An arginine on one strand of the bacterial protein ApaG sets a positive charge beside a patch of hydrophobic side chains, and this surface is the site for our 83-residue minibinder. The structures and binding effects we will discuss all come from computer prediction, and none has been measured at the bench.

Here is the target: MNDRTRDDGGDYVLDIDVATRYLDEQSEPAQDRYVFAYTIRIRNDGRQPARLLGRHWRITDANGKVEEVVGDGVVGEQPWLWPGDDFTYTSGAVLGTSLGTMQGSYAMLADDGTRFRATIPAFTLAVPRTLH

And here is the starting binder: MVVIEFESGSPEEVIERAYEALEAMERGETVMFESPEEVARVLRAVLERRSEESAESRRLREFLDLLFRIFEEILDGDDDGKE

Modelled complex:
């Protein structure tokens, strides 16, 4: 996408990147224990400073069981992000299946008083194929 | 499903959530944790306050050890990756 001019709807925009890891040394497949870490980088690509207030997660395991989580902040913080700032954190999950998905959103409050949600694109927690 | 996160609550409520997470993990259910380092630190302090040695407290201490190892691996990976 060519960046030709400022987008008038670009006041409230987050760029969200997710990387996942399988922690094989902490996992125990014989006991249905699969440990994953996920690292999320959140960058404010908008024109307004905004504070992350909370998170909403939807987690689906390989059996199709869906769980939802709503909580304040992330990793005990409600960071302020000025335009161009980013915030990176790592958290984890222990799944009972070797495959699962996560998706959700962050609840944000801009310094002008506007509330908006930033979508977290769905990502997969999976045991790598090369581990047997 | 149980989520481990630090938040306001009594020490007893924190301990109950920790036992729920341990039991969920033992059943093969999903346990999600944010800031496990902080949660493990709070739980360790609460357990030391109780001063009791029991089969239940031993199971919880073993669970805390697992959480610490998970976060050590997470933090070592992040720290080792910077220039």
């Amino acid at each position: 996408m060519n960046d030709r001019t400022r987008d008038d709807g670009g006041d409230y925009v987050l760029d969200i990147d997710v990387a996942t890891r399988y922690l094989d040394e902490q996992s125990e497949p014989a006991q249905d224990r699969y440990v994953f870490a996920y690292t999320i980088r959140i960058r404010n690509d908008g024109r307004q400073p905004a504070r992350l207030l909370g998170r909403h997660w939807r987690i689906t395991d390989a059996n199709g069981k869906v769980e939802e989580v709503v909580g304040d902040g992330v990793v005990g913080e409600q960071p302020w992000l000025w335009p161009g700032d980013d915030f990176t954190y790592t958290s984890g999950a222990v799944l009972g299946t070797s495959l699962g998905t996560m998706q959700g959103s962050y609840a944000m409050l801009a310094d002008d008083g506007t509330r908006f949600r930033a979508t977290i694109p769905a990502f997969t927690l999976a045991v790598p194929r090369t581990l047997h | 499903m149980v989520v481990i996160e630090f938040e306001s609550g009594s020490p007893e409520e924190v301990i109950e959530r920790a036992y729920e997470a341990l039991e969920a993990m033992e059943r093969g259910e999903t346990v999600m944790f944010e800031s496990p380092e902080e949660v493990a630190r709070v739980l360790r302090a609460v357990l030391e306050r109780r001063s009791e040695e029991s089969a239940e407290s031993r199971r919880l201490r073993e669970f805390l050890d697992l959480l610490f190892r998970i976060f050590e691996e997470i933090l070592d990976g992040d720290d080792d990756g910077k220039e």

That arginine is the target's R55, and it forms salt bridges with binder E5 and E34. The binder's second strand pairs with the target backbone at G92 and V94, while its third helix lies against target Q26, R33 and V35. Each variant is built on the best design so far, the incumbent, and compared with it.

We begin with L66S, whose predicted effect on binding is a reduction. The leucine, in the binder's third helix, rests against target R33, and with serine the model cannot place the binder reliably. A small polar side chain probably leaves too little nonpolar surface here.

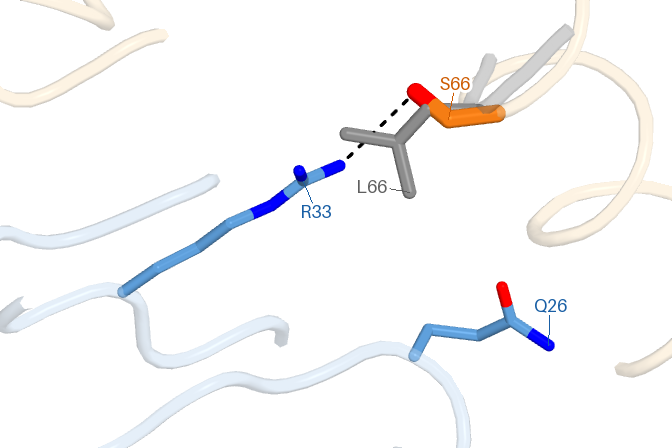
L66S near target Q26 and R33, with the old side chain gray, the new one orange and target residues blue. The close-ups each come from a single predicted structure, whose polar contacts are dashed; some don't hold up in repeat predictions, and the text doesn't count them.

There is reason to expect that F33L makes binding stronger. This second-strand residue keeps its backbone hydrogen bond to target G92, but its side chain trades target A93 for V94. Binder M32 picks up A93 while leaving target W57, and binder I74 leaves target A37. Leucine may fit between the paired strands more easily than a rigid ring does. This variant becomes the incumbent.

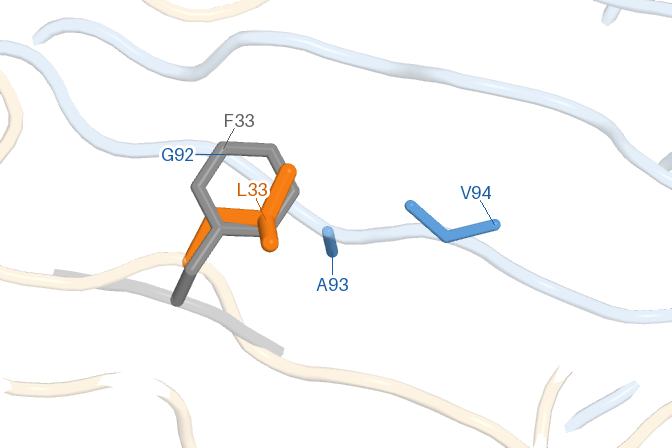
F33L with target G92, A93 and V94.

Next door, the M32H variant is predicted to bind far less strongly. The methionine nestles among target Y38, I59 and A93, whereas histidine yields no dependable binding arrangement. A polar ring seems a poor replacement for a flexible, oily chain in this hollow.

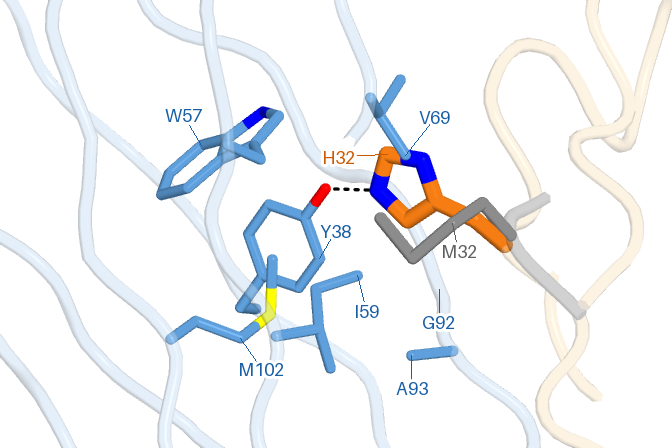
M32H among target Y38, W57, I59, A93 and M102.

A note on E7L: it weakens predicted affinity. The binder's loop glutamate only grazes target D72, and leucine finds no lasting partner. Elsewhere, binder L66 gains target Q26 and binder M32 loses target A93, but these small changes offer no clear explanation.

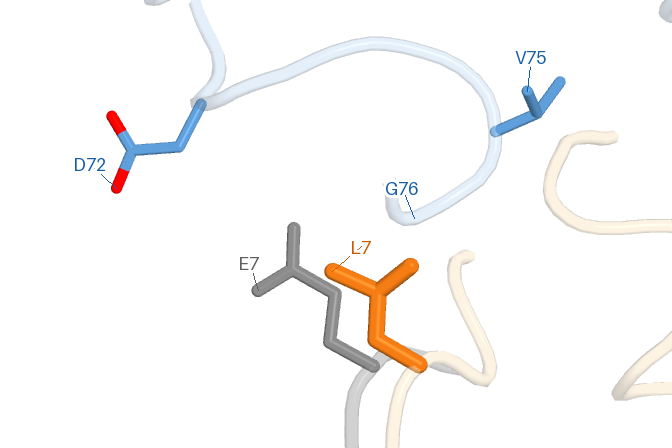
E7L near target D72, V75 and G76.

Now take M1L and L66M together, whose modelled effect is an improvement. In the binder's first strand, leucine keeps the methionine's contacts with target E67 and V69, and in the helix, methionine still meets target R33. Binder S35 loses a hydrogen bond to the backbone of target G76. Both positions stay hydrophobic and may simply fit better, though we cannot credit either substitution alone. Both carry forward.

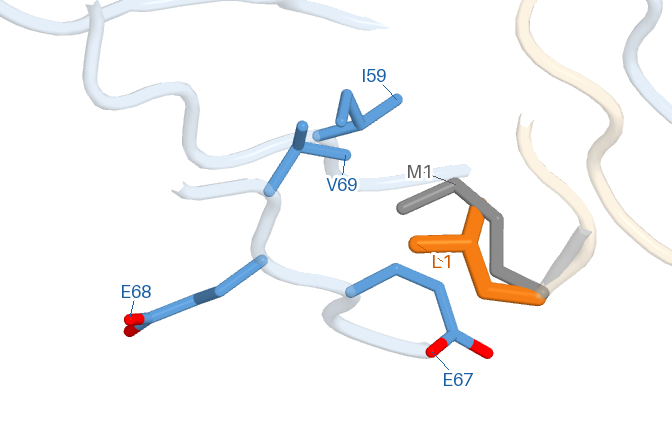
M1L with target I59, E67, E68 and V69.

We can expect M25V with S35V to make binding weaker. Valine at 25, in the first helix, still touches target R33 and V94, but valine at loop position 35 loses the serine's contact with target V75. The binder shifts: its E34 gains V75 and its M32 regains target W57, while M32, L33 and M66 part from target A93, V94 and R33, respectively. That rearrangement may be the cost, and either substitution could cause it.

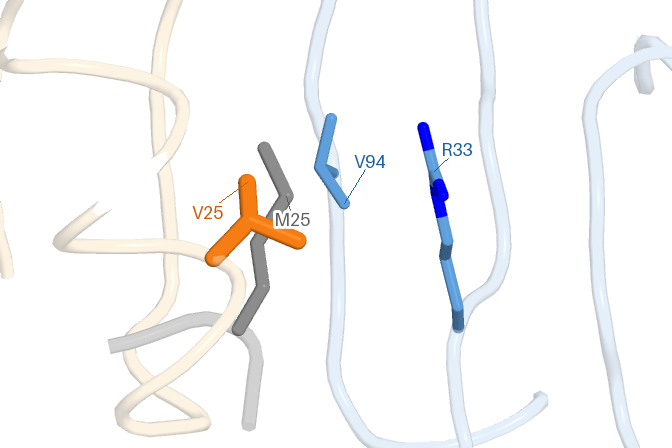
M25V with target R33 and V94.

When we assess S35P, the variant binds far less strongly in the model. Proline only brushes target V75, where serine rested against it. Binder P36 takes up that contact and binder T30 reaches target E67, but binder E73 loses target Q26. Proline may constrain the backbone awkwardly just past the pairing strand.

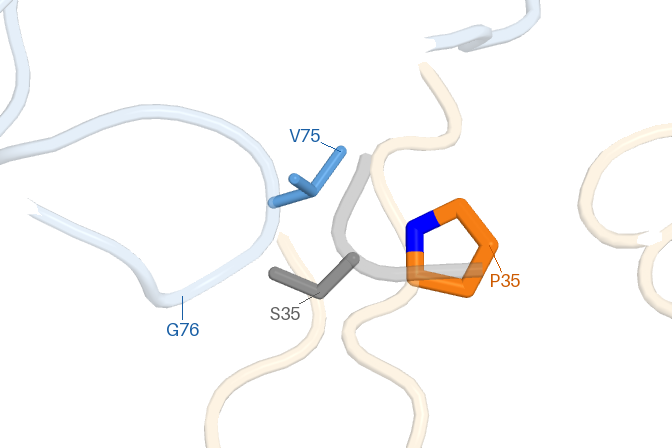
S35P near target V75 and G76.

As for E5K, it lowers predicted affinity. The binder's loop glutamate forms a salt bridge with target R55, and lysine puts a positive charge there instead. Binder V31 also loses its packing against target V94. Attraction turned into repulsion is the likely explanation.

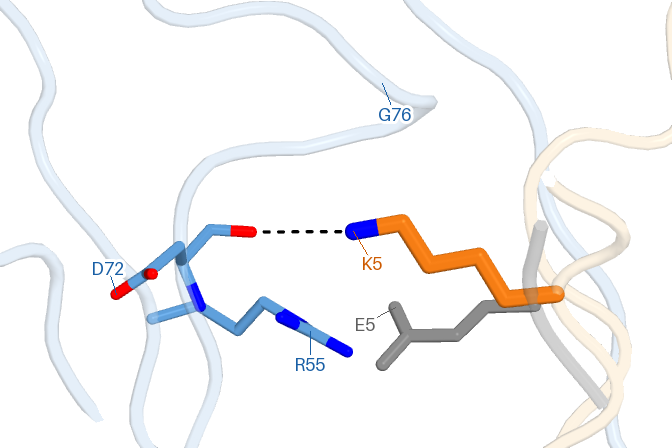
E5K with target R55, D72 and G76.

For T30S, the computed effect on binding is a reduction. Threonine, just before the binder's second strand, leans on target L95, while serine merely skims that residue and target I59, E67 and V94. Binder V31 and M32 lose packing against V94 and target A93, and binder E29 comes near the like-charged E67. The missing methyl group may help seat the strand.

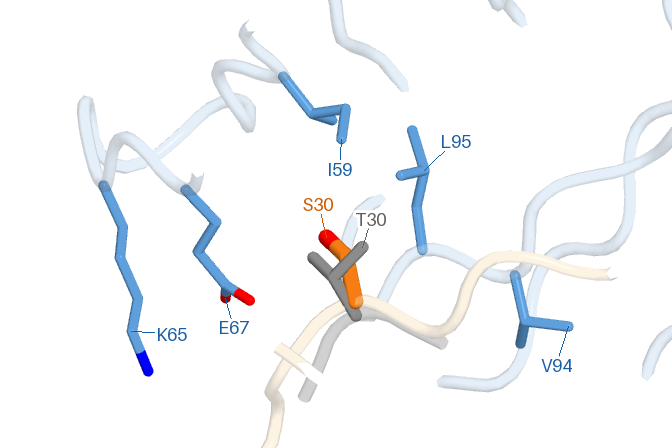
T30S near target I59, E67, V94 and L95.

The expectation for E73F is stronger binding. In the loop after the binder's third helix, glutamate touches target L23 and Q26 and makes a backbone hydrogen bond with target R21. Phenylalanine instead lies against R21 and target A37, with a backbone hydrogen bond to target T90. Binder E34 and P36 also engage target S91, although binder T30 and S35 leave target L95 and V75. The ring plausibly covers the alanine and the arginine's nonpolar stem better than an acid could. This is our new incumbent.

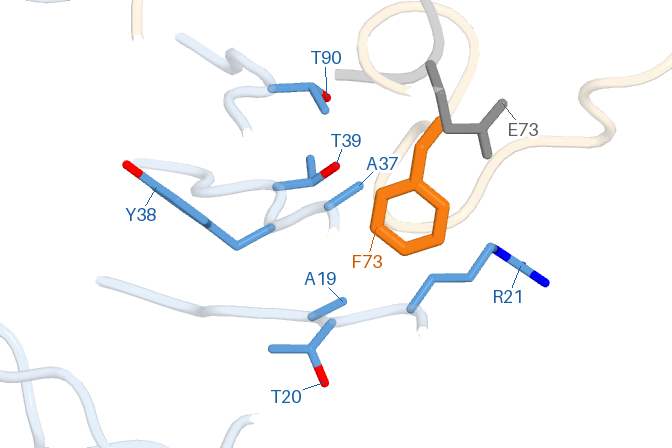
E73F, with the old binder laid onto the new pose, near target R21, A37 and T90.

The G9E variant binds far less strongly, according to the prediction. Neither residue in this binder loop holds a target contact, yet distant binder I70 loses target S91 and G92. Perhaps the loop needs glycine's backbone freedom, but the local contacts cannot tell us.

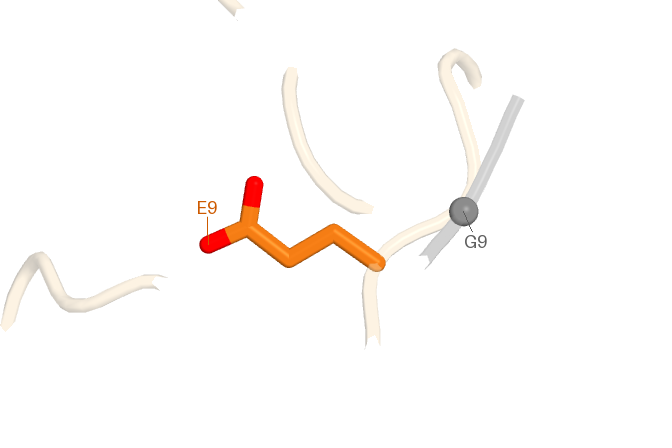
G9E, with no target residue close enough to draw.

Consider R69D: it sharply weakens modelled affinity. The arginine in the binder's third helix lies along target Q26, which the short aspartate hardly reaches. Some contacts form elsewhere, but binder M66 also leaves Q26, and binder M25 and E34 lose target R33 and S91. Both reach and charge could matter.

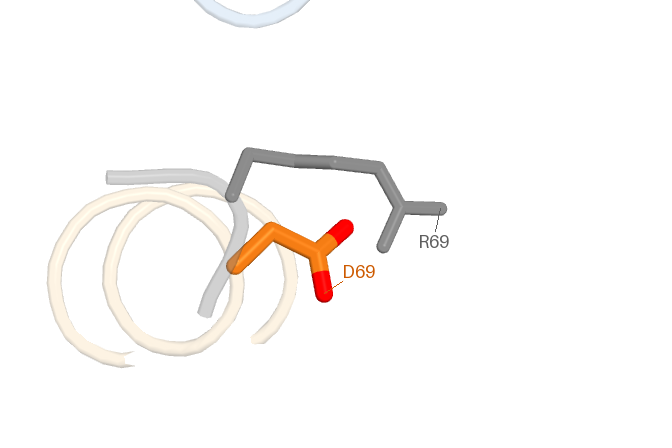
R69D, with the old binder laid onto the new pose and no target residue close enough to draw.

Back at position 7, the predicted effect of E7R is a reduction. The binder's glutamate now has no stable target contact, and arginine only grazes target G76. Since leucine also fares worse, the acid may serve the binder itself, though the contacts leave this unexplained.

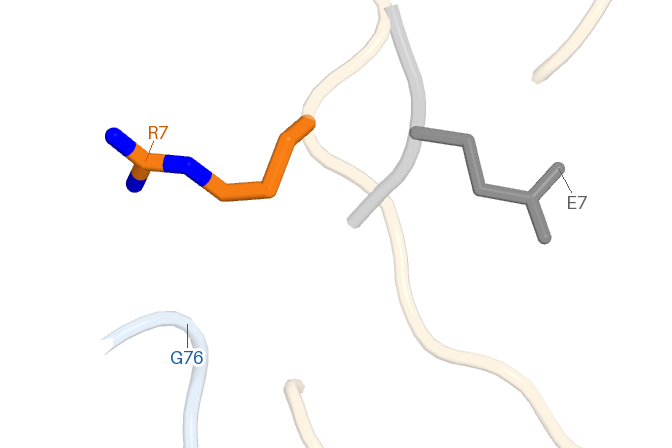
E7R near target G76.

There is reason to expect that E37P makes binding much weaker. Neither residue, early in the binder's second helix, keeps contact with the target. Nearby, however, binder L33 loses target V94, and binder E34 loses its packing on target R55 and its hydrogen bond to target S91. Proline probably disturbs the backbone that positions them.

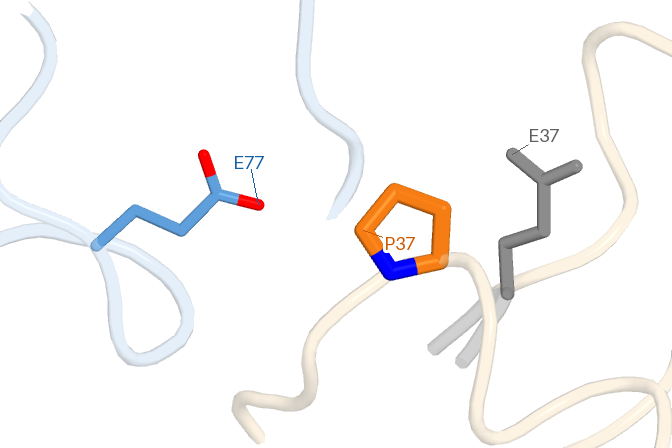
E37P, with the old binder laid onto the new pose, near target E77.

Assessed for binding, the E34K variant is predicted to hold far less strongly. The glutamate just beyond the binder's second strand lies against target R55, forms a salt bridge with it and hydrogen-bonds through the backbone with target S91. With lysine, no trustworthy pose emerges. As at position 5, a positive charge is probably repelled by the arginine.

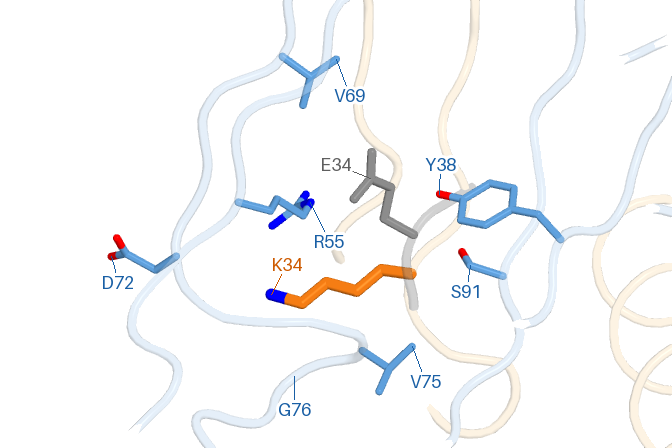
E34K among target R55, V75 and S91.

A note on R17A combined with R69D: the pair weakens predicted affinity. Position 17, in the binder's first helix, has no lasting target contact with either residue. Aspartate at 69 gives up target Q26, binder F73 loses its packing against target R21, and binder S35 regains target V75. The decline is milder than with R69D alone, so R17A may compensate in part, for reasons the contacts do not show.

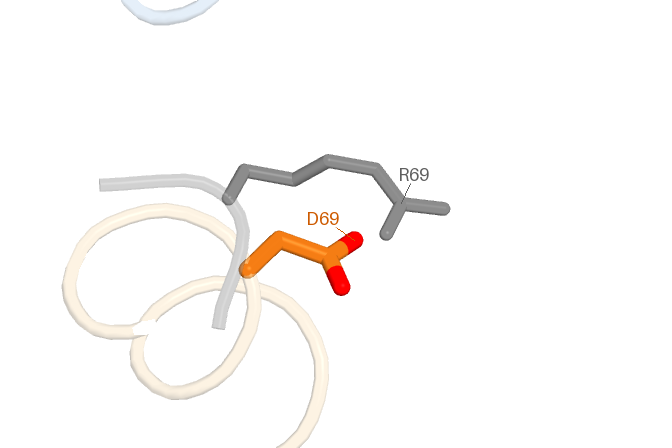
R69D in the double variant, with the old binder laid onto the new pose and no target residue close enough to draw.

Our best design therefore carries M1L, F33L, L66M and E73F. It is predicted to bind far better than the starting design, with a confidently modelled interface.

Here is its sequence: LVVIEFESGSPEEVIERAYEALEAMERGETVMLESPEEVARVLRAVLERRSEESAESRRLREFLDMLFRIFEFILDGDDDGKE

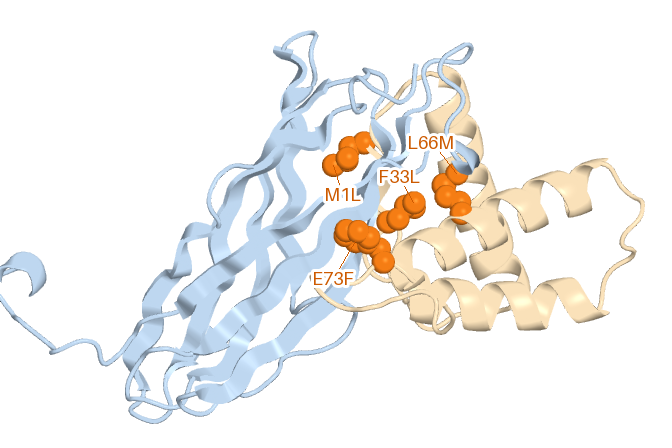
The final complex, with the target pale blue, the binder pale orange and side chains that differ from the start as orange spheres.

So what does ApaG want? The predictions favor a binder strand at positions 31 to 33 paired with target V94 and G92, with methionine at 32 reaching target I59, A93 and M102, and leucine over phenylalanine at 33. They favor glutamates at binder 5 and 34 facing target R55, and an aromatic ring at binder 73 against target R21 and A37. Near target Q26, they prefer a sizeable hydrophobic residue at binder 66 and arginine over aspartate at binder 69. Leucine at binder 1, beside target E67, is supported only in combination with methionine at 66.

They argue against positive charges facing R55, histidine at binder 32, serine at 30 or 66, and proline at 35 or 37. They also favor keeping binder E7 and G9, even though neither holds a steady contact with the target.